Design review of a minibinder against a fasciclin domain-containing protein

The target was a fasciclin domain-containing protein from Daejeonella sp.

Target sequence: MRKMLLATSMVCFSLLMSCQTNTKKTDETTIIEKTDSTIHSNMNDVMPKGNVVQVAIDSKDHTTLVTALKAADLVDALSKDGPFTVFAPTNEAFNKLPTGTLDNLLKPANKGDLANILKYHVSLGLLKANDFIDGQIIGQINGNDVKMSVKNGKVMINGATVLTSINASNGVVHVIDGVLLPPPSK

Starting binder sequence: SLREFLYRNFKNFKNPDEIRSHEDSFADILEAIIRQDAGKDDGKNKKTYRQYMKEIKKEIKKVLKELR

In silico complex, binder last:
Amino acid sequence: MRKMLLATSMVCFSLLMSCQTNTKKTDETTIIEKTDSTIHSNMNDVMPKGNVVQVAIDSKDHTTLVTALKAADLVDALSKDGPFTVFAPTNEAFNKLPTGTLDNLLKPANKGDLANILKYHVSLGLLKANDFIDGQIIGQINGNDVKMSVKNGKVMINGATVLTSINASNGVVHVIDGVLLPPPSK
Amino acid sequence: SLREFLYRNFKNFKNPDEIRSHEDSFADILEAIIRQDAGKDDGKNKKTYRQYMKEIKKEIKKVLKELR
């Protein structure tokens, strides 16, 4: 009968007994609530909260790259699980292009060409800066290759310098000081 | 060809087991890229996501066999 459901509240009583039997003393030193990971924040942490696109969005030096990724409809693809390695040119790197080059690529009619250029900045896999070997050839997701140079600890991709590396939830971002331009289509 | 594309991208990996552990993710990424490129061509390639995923995974498995 349904009346036995009232006896179910006695289970709460037995839960109380459990709590009491022992380690009620476990008390508030359990700390956790307030002291969640924040207290040890300098241990870090390290893992970025966002994917490779979010890393670029959060960077003041990559606003041009983010605009280009949106115009080429690549945000969704790069938000997938990866892992990805993204070579991310700074705004200053984009400024080295001939005047009007980027504005032309951002036109809707040139979306395919823009996407091809941006895909040339993306490798499948997690390729960390200290794993590159001088002369290494790496395939990019546009179907072309890039050449790595490692000299005196300086990592370069097609002659552009890797300035720093930022971990993301779905890969790694290598900040570069030049835009990578794929060879002409066959 | 999809096979040549896969070889070029998979040579980045030292151990093919890394590719196997991410097979579904890599297929999903490549489907998005291929669909984007194909969609502008002629509109005749109206394969579904499921059809592309099946073809891509099949080719990934072939390439992995040849790499070992």
């Amino acid at each position: 009968m349904r009346k036995m459901l009232l006896a179910t509240s006695m289970v709460c009583f037995s839960l109380l007994m459990s709590c009491q039997t022992n380690t009620k003393k476990t008390d508030e030193t359990t700390i956790i609530e307030k002291t969640d990971s924040t207290i040890h924040s300098n241990m870090n942490d390290v893992m970025p909260k966002g994917n490779v696109v979010q890393v670029a969005i959060d960077s003041k030096d990559h606003t041009t790259l983010v605009t280009a990724l949106k115009a080429a409809d690549l945000v969704d693809a790069l938000s997938k699980d990866g892992p990805f390695t993204v070579f991310a040119p700074t705004n200053e790197a984009f400024n080295k292009l001939p005047t009007g080059t980027l504005d032309n690529l951002l036109k809707p009619a040139n979306k395919g060409d823009l996407a091809n250029i941006l895909k040339y900045h993306v490798s499948l896999g997690l390729l960390k800066a200290n794993d590159f070997i001088d002369g290494q050839i790496i395939g990019q997701i546009n179907g072309n290759d890039v050449k790595m140079s490692v000299k005196n600890g300086k990592v370069m991709i097609n002659g552009a310098t890797v300035l720093t590396s930022i971990n993301a939830s779905n890969g790694v971002v290598h900040v570069i000081d030049g835009v990578l331009l794929p060879p002409p289509s066959k | 060809s999809l096979r040549e594309f896969l070889y070029r991208n998979f040579k980045n990996f030292k151990n093919p087991d890394e590719i196997r552990s991410h097979e579904d993710s890599f297929a999903d990424i490549l489907e998005a890229i291929i669909r984007q490129d194909a969609g502008k061509d002629d509109g005749k390639n109206k394969k579904t996501y499921r059809q592309y995923m099946k073809e891509i995974k099949k080719e990934i498995k072939k390439v992995l066999k040849e790499l070992r």

All structures and effects on binding described here were predicted by computer, and none was measured experimentally.

Round 1 made the change F26L in the binder's second helix, and the predicted effect was positive. Phenylalanine had rested against target P83 and L124, whereas leucine touched only L124. Binder N12 meanwhile traded its contact with target I138 for one with L127 and gained a hydrogen bond to the L124 backbone. The smaller hydrophobic side chain may have let the binder settle more snugly around that target leucine. This variant became the parent sequence.

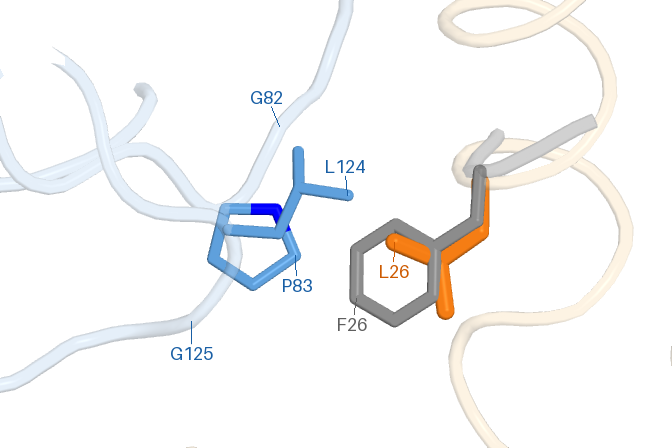
F26L near target G82, P83, L124 and G125, with the old side chain in gray, the new one in orange and target residues in blue. Dashes in these pictures mark polar contacts in a single prediction; the text counts only contacts that most of the models share.

Round 2 tried I33E, with a strongly negative predicted effect. In the parent, this second-helix isoleucine lay against target I141, but the variant could not be placed reliably on the target. Putting a charge against a hydrophobic side chain probably cost too much in lost hydration. The change was dropped.

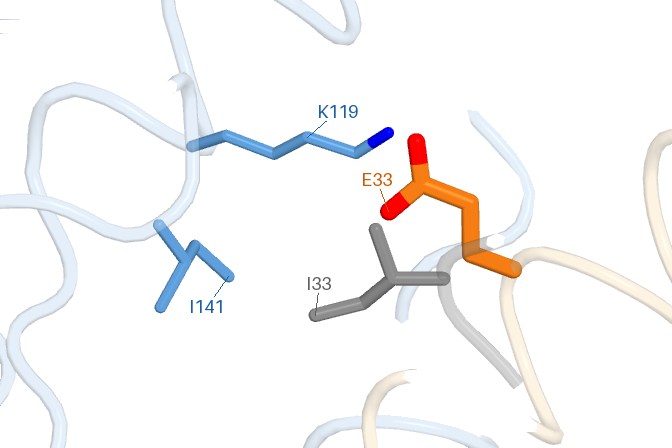
I33E overlaid on the parent's pose, beside target K119 and I141.

Round 3 combined N15S with Q36H, and the predicted effect was positive. Binder position 15, in a loop, made no lasting target contact in either form. In the second helix, Q36 had hydrogen-bonded to the backbone of target A72 and D73. Histidine kept the A72 bond, fitted against target D73, L74 and K119, and added a hydrogen bond to K119, while binder F5 lost touch with target G143. A ring that can both pack and hydrogen-bond is a plausible explanation, although neither change was tested alone. Both entered the parent sequence.

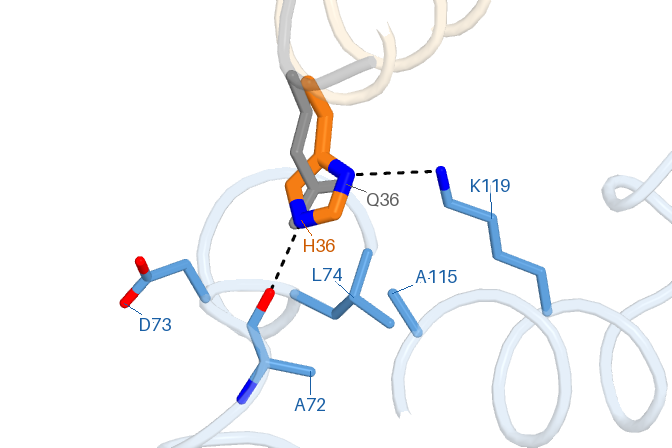
Q36H among target A72, D73, L74, A115 and K119.

For S21Y, H22D and D42G in round 4, the predicted effect was strongly negative. Of the replaced residues, only H22 in the second helix had steadily touched the target, at P83. No dependable binding pose emerged. Losing the histidine's contact with the proline ring was a possible cause, but this round could not separate the three changes. None was kept.

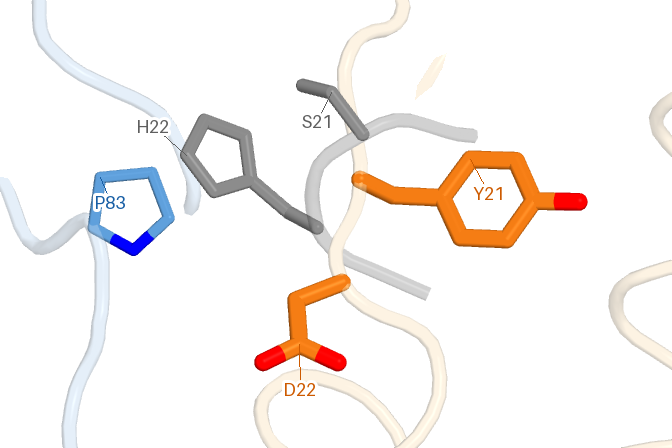
S21Y and H22D overlaid on the parent's pose, with target P83.

Round 5 introduced I29Y in the second helix, and its predicted effect was negative. Isoleucine had contacted target K80, G82, F84 and L124; tyrosine kept the latter two and reached A77 and I141. Some new contacts formed elsewhere, but binder A32 lost target K80, binder I33 lost target I141, and binder H36 lost its hydrogen bond to target K119. The bulky ring seems to have displaced the following turns of the helix. The parent sequence retained I29.

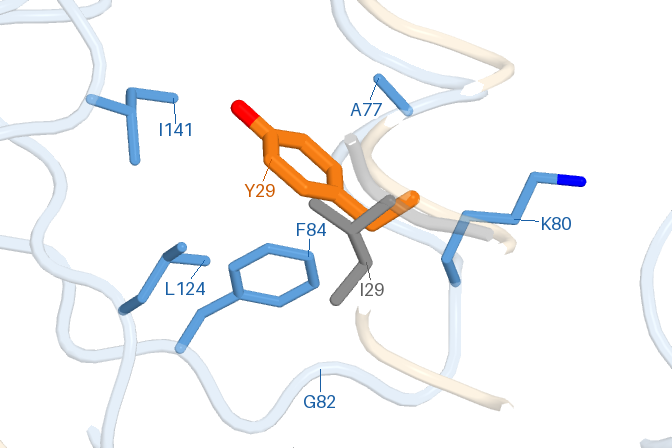
I29Y among target A77, K80, G82, F84, L124 and I141.

In round 6, S21Y and K65R had a neutral predicted effect. Neither position, in the second and third helices respectively, engaged the target before or after. A salt bridge appeared between binder K14 and target D131 without evident benefit, and the parent sequence stayed as it was.

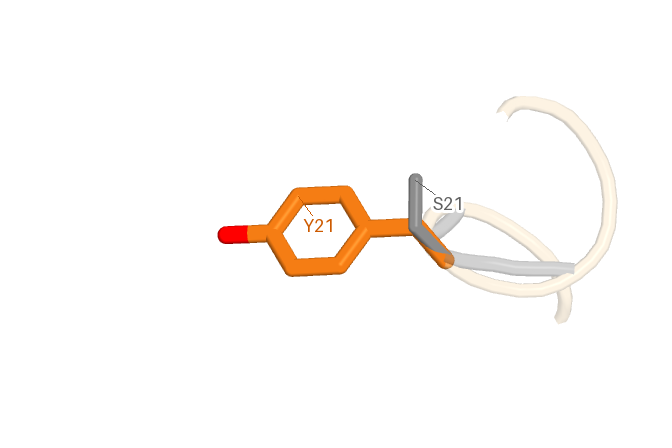
S21Y, with no target residue near enough to be drawn.

Round 7 brought together F5Y, F10L and R68Q, for a positive predicted effect. In the first helix, F5 had leaned on target I141. Tyrosine preserved that contact, also touched target G143 and hydrogen-bonded to the I141 backbone. Binder positions 10 and 68 had no steady contacts either way. Elsewhere, binder K11 exchanged packing against target I137 for a bond to its backbone, and binder K14 paired with target D131. Adding a hydroxyl while keeping the ring plausibly suited this target loop, though the gain cannot be assigned to one change. All three were carried into the parent sequence.

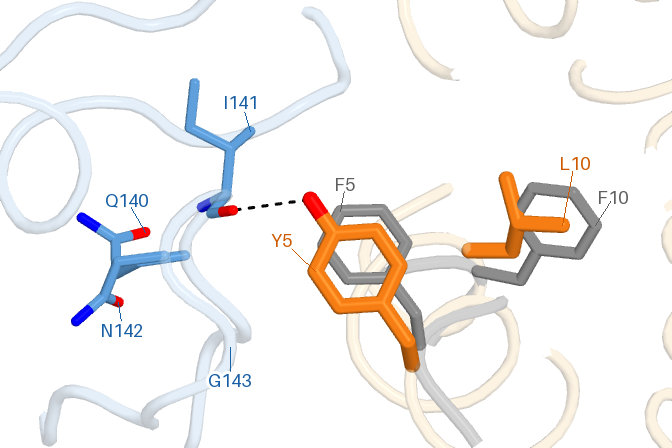
F5Y and F10L, with target Q140, I141, N142 and G143.

Round 8 paired N12A with K14Y. The predicted effect was strongly negative, and the binder's placement became uncertain. N12, in the first helix, had hydrogen-bonded to the backbone of target L124 and G139, while the binder's loop residue K14 had formed the salt bridge to target D131. Alanine has no amide and tyrosine no positive charge, so either loss could have contributed. Both changes were discarded.

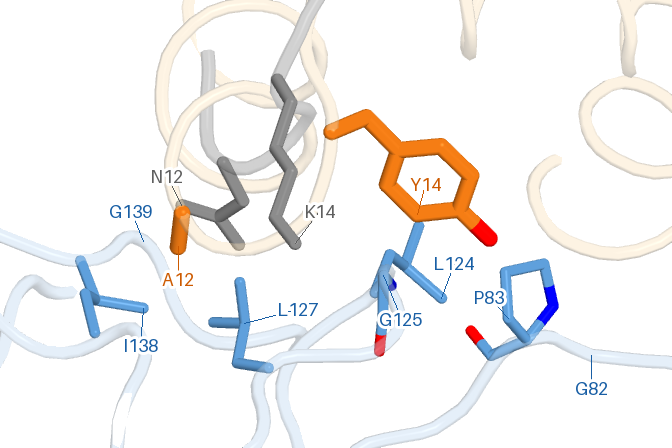
N12A and K14Y overlaid on the parent's pose, with target residues including L124, L127, I138 and G139.

S21Y and I29A followed in round 9, where the predicted effect was neutral. Binder position 21 remained out of contact. Alanine at 29 still touched target F84 but no longer K80 or G82, and binder D28 lost its salt bridge to target K80. New contacts from binder S25 to target D81 and from binder A32 to target A77 may have compensated. Position 29 thus appeared to tolerate shrinking better than enlargement. The parent sequence was retained.

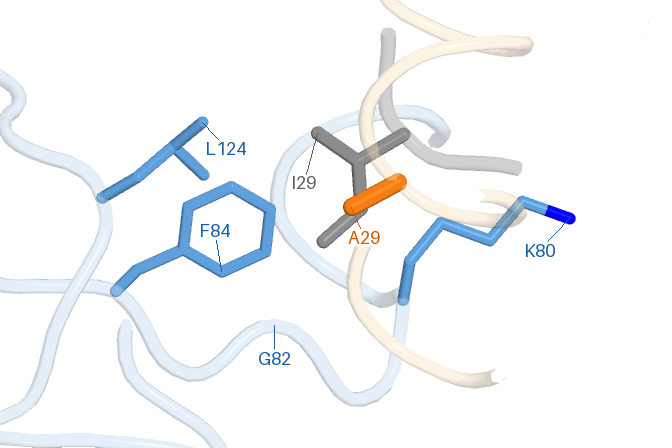
I29A beside target K80, G82, F84 and L124.

Round 10 tested S21Y with E23F, and the predicted effect was again neutral. The pose shifted, yet neither second-helix position made steady contact before or after, so the added aromatic rings apparently found nothing to rest against. Neither change was adopted.

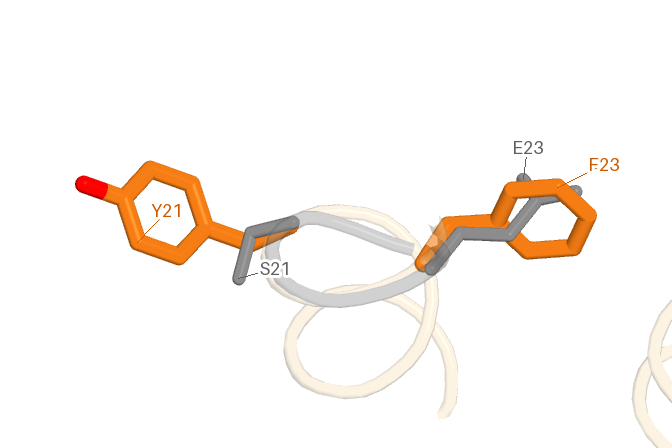
S21Y and E23F, with no target residue within drawing range.

In round 11, Y5L, R8N and F13L had a strongly negative predicted effect. Binder Y5 had engaged target I141 and G143. Binder R8 had stretched along target G139, G143, N144 and D145, bonding to the G143 backbone and forming a salt bridge with D145. In the loop after the first helix, binder F13 had covered target P83, L124 and G125. Removing two rings and a long cationic side chain left no credible pose, though the share of each was unresolved. The variant was set aside.

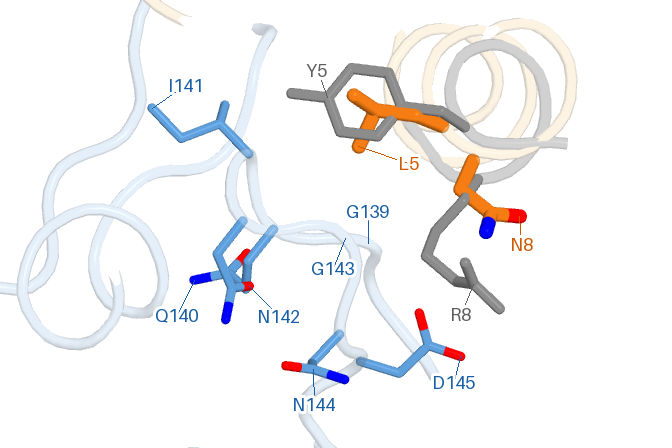
R8N and Y5L overlaid on the parent's pose, along target G139 through D145.

Round 12 reversed a charge with K47E, and the predicted effect was neutral. This binder loop position had no stable target contact with either charge, which probably explains the indifference. The parent sequence kept its lysine.

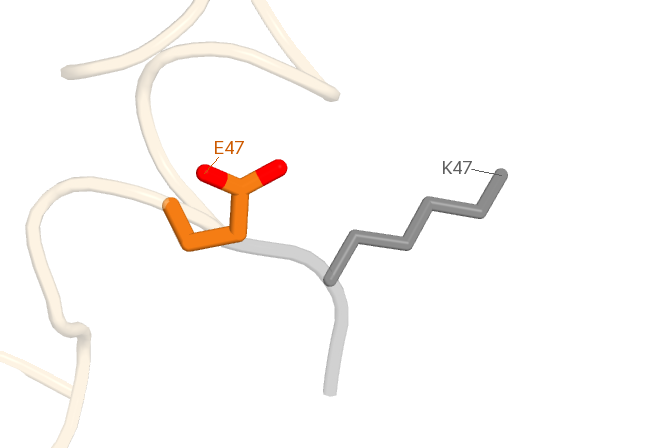
K47E with the parent overlaid on the variant's pose and no target residue close enough to show.

Round 13 made H22D alone, with a strongly negative predicted effect. Histidine had rested on target P83, whereas aspartate found no steady partner. The pose moved, and binder R8 stopped packing against target G139, G143 and N144. A short carboxylate is a poor substitute for a ring against proline, so that contact may have helped orient the binder. This change could by itself have accounted for round 4, and it was rejected.

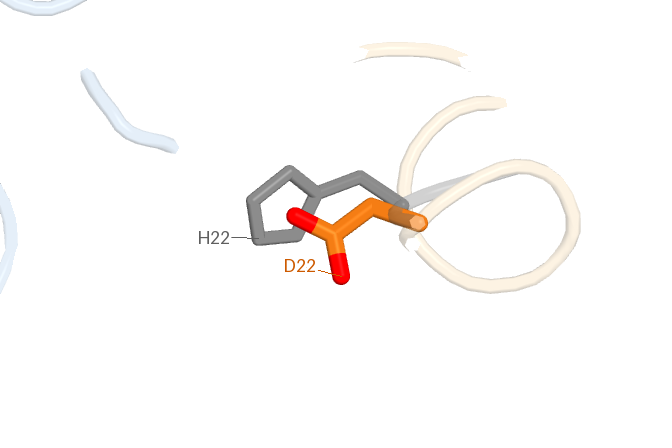
H22D with the parent overlaid on the variant's pose and no target residue near enough to draw.

For N12T, F13S and H36L in round 14, the predicted effect was strongly negative. The changes replaced the binder amide that bonded to target L124 and G139, the ring that covered target P83, L124 and G125, and the histidine that bonded to target A72 and K119. With no reliable pose and several sites altered at once, no single cause could be identified. The parent sequence stood.

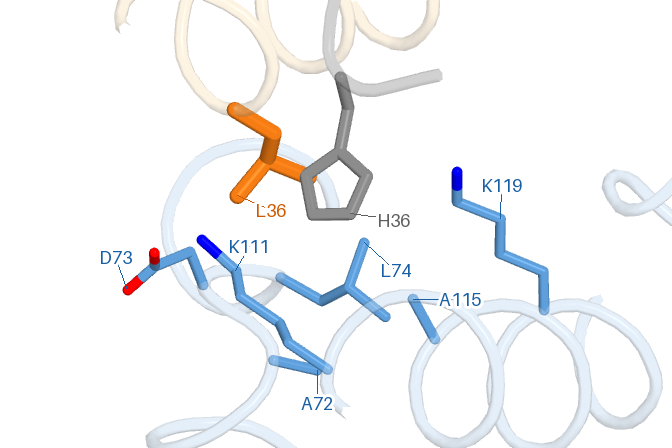
H36L overlaid on the parent's pose, with target residues including A72, D73, L74 and K119.

K58R, in round 15, was neutral in its predicted effect. The change preserved a positive charge in the third helix, where neither side chain held on to the target. Binder R8 lost its contact with target G139 at no apparent cost. The change was not carried forward.

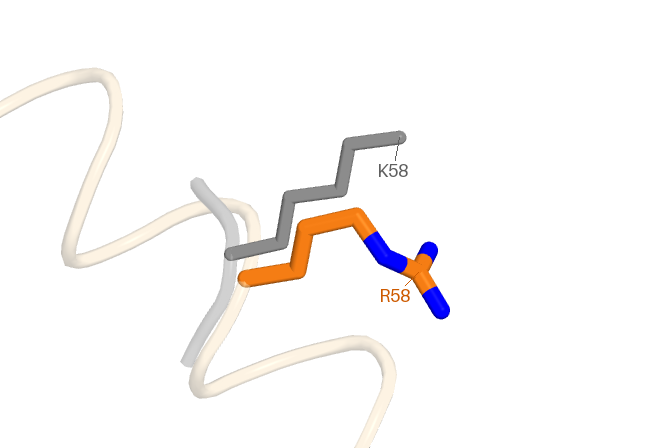
K58R, with no target residue close enough to appear.

Round 16 combined R8I, N12L and L26A, and the predicted effect was strongly negative. The variant had no trustworthy pose. Hydrophobic side chains at binder positions 8 and 12 could not reproduce the salt bridge to target D145 or an amide's bonds to the target backbone, and alanine at 26 offered less surface to target L124. Any of these might have mattered, and all three changes were dropped.

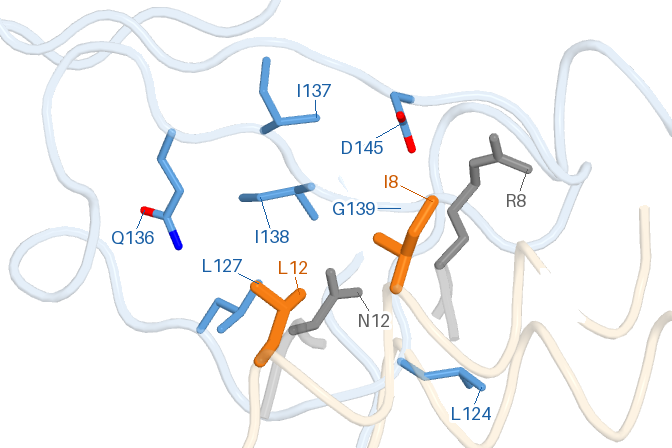
R8I and N12L overlaid on the parent's pose, with target residues including L124, I137, G139 and D145.

Round 17 tried K11R with S21Y, giving a neutral predicted effect. In the first helix, arginine kept the lysine's salt bridge to target D145 but lost its bond to the target I137 backbone, while binder Y21 made no steady contact. Binder R8 lost the same packing as in round 13, suggesting that this loss alone did not explain the earlier result. The parent sequence was unchanged.

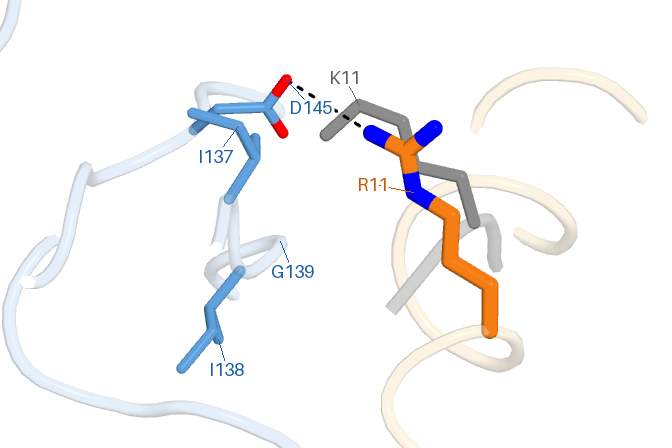
K11R beside target I137, I138, G139 and D145.

With S21Y and T48L in round 18, the predicted effect was neutral. Neither the helical position 21 nor the loop position 48 of the binder touched the target consistently in either form, and neither change was kept.

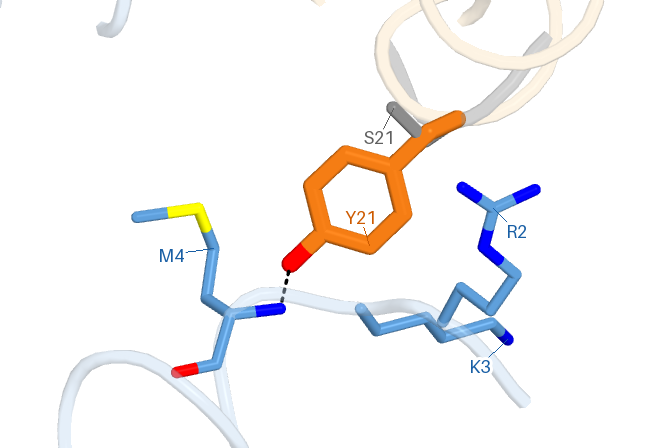
S21Y with target R2, K3 and M4.

The best design was the parent sequence established in round 7, carrying F5Y, F10L, N15S, F26L, Q36H and R68Q. Relative to the start, the combined predicted effect was strongly positive, and the interface was modelled with confidence.

Final binder sequence: SLREYLYRNLKNFKSPDEIRSHEDSLADILEAIIRHDAGKDDGKNKKTYRQYMKEIKKEIKKVLKELQ

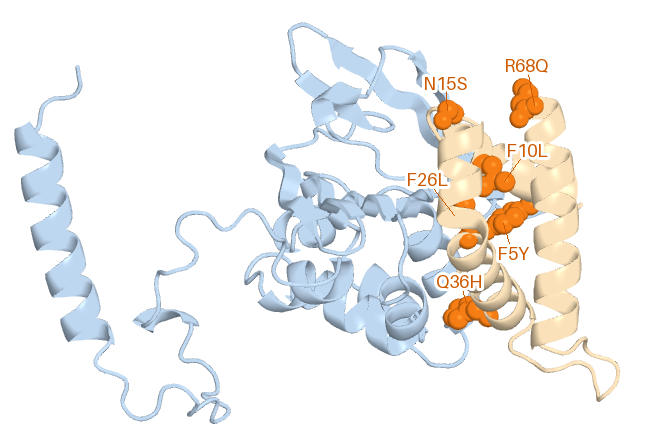
The final complex, with the target in pale blue, the binder in pale orange and side chains that differ from the start as orange spheres.

Overall, the predictions favored a first helix offering hydrogen bonds and positive charge: Y5 at target I141, R8 and a basic residue at 11 facing target D145, and N12 bonding to the backbone of target L124 and G139. They favored hydrophobic packing from binder F13, L26 and L30 around target L124, from binder I33 at target I141, and from a small or medium aliphatic residue at 29 against target F84. The favored second helix also placed H22 on target P83 and H36 by target A72 and K119, with its acidic D28 and D37 meeting target K80 and K119. Support was most direct for binder positions 22, 26, 29 and 33, which were changed singly; the other interface positions were changed only in groups or left untested.

The predictions argued against acidic residues at binder positions 22 and 33, large aromatic rings at 26 and 29, and combinations that removed R8, N12 or F13. Changes at binder positions 21, 23, 47, 48, 58 and 65, which lacked steady target contacts, were tolerated but brought no predicted gain in binding.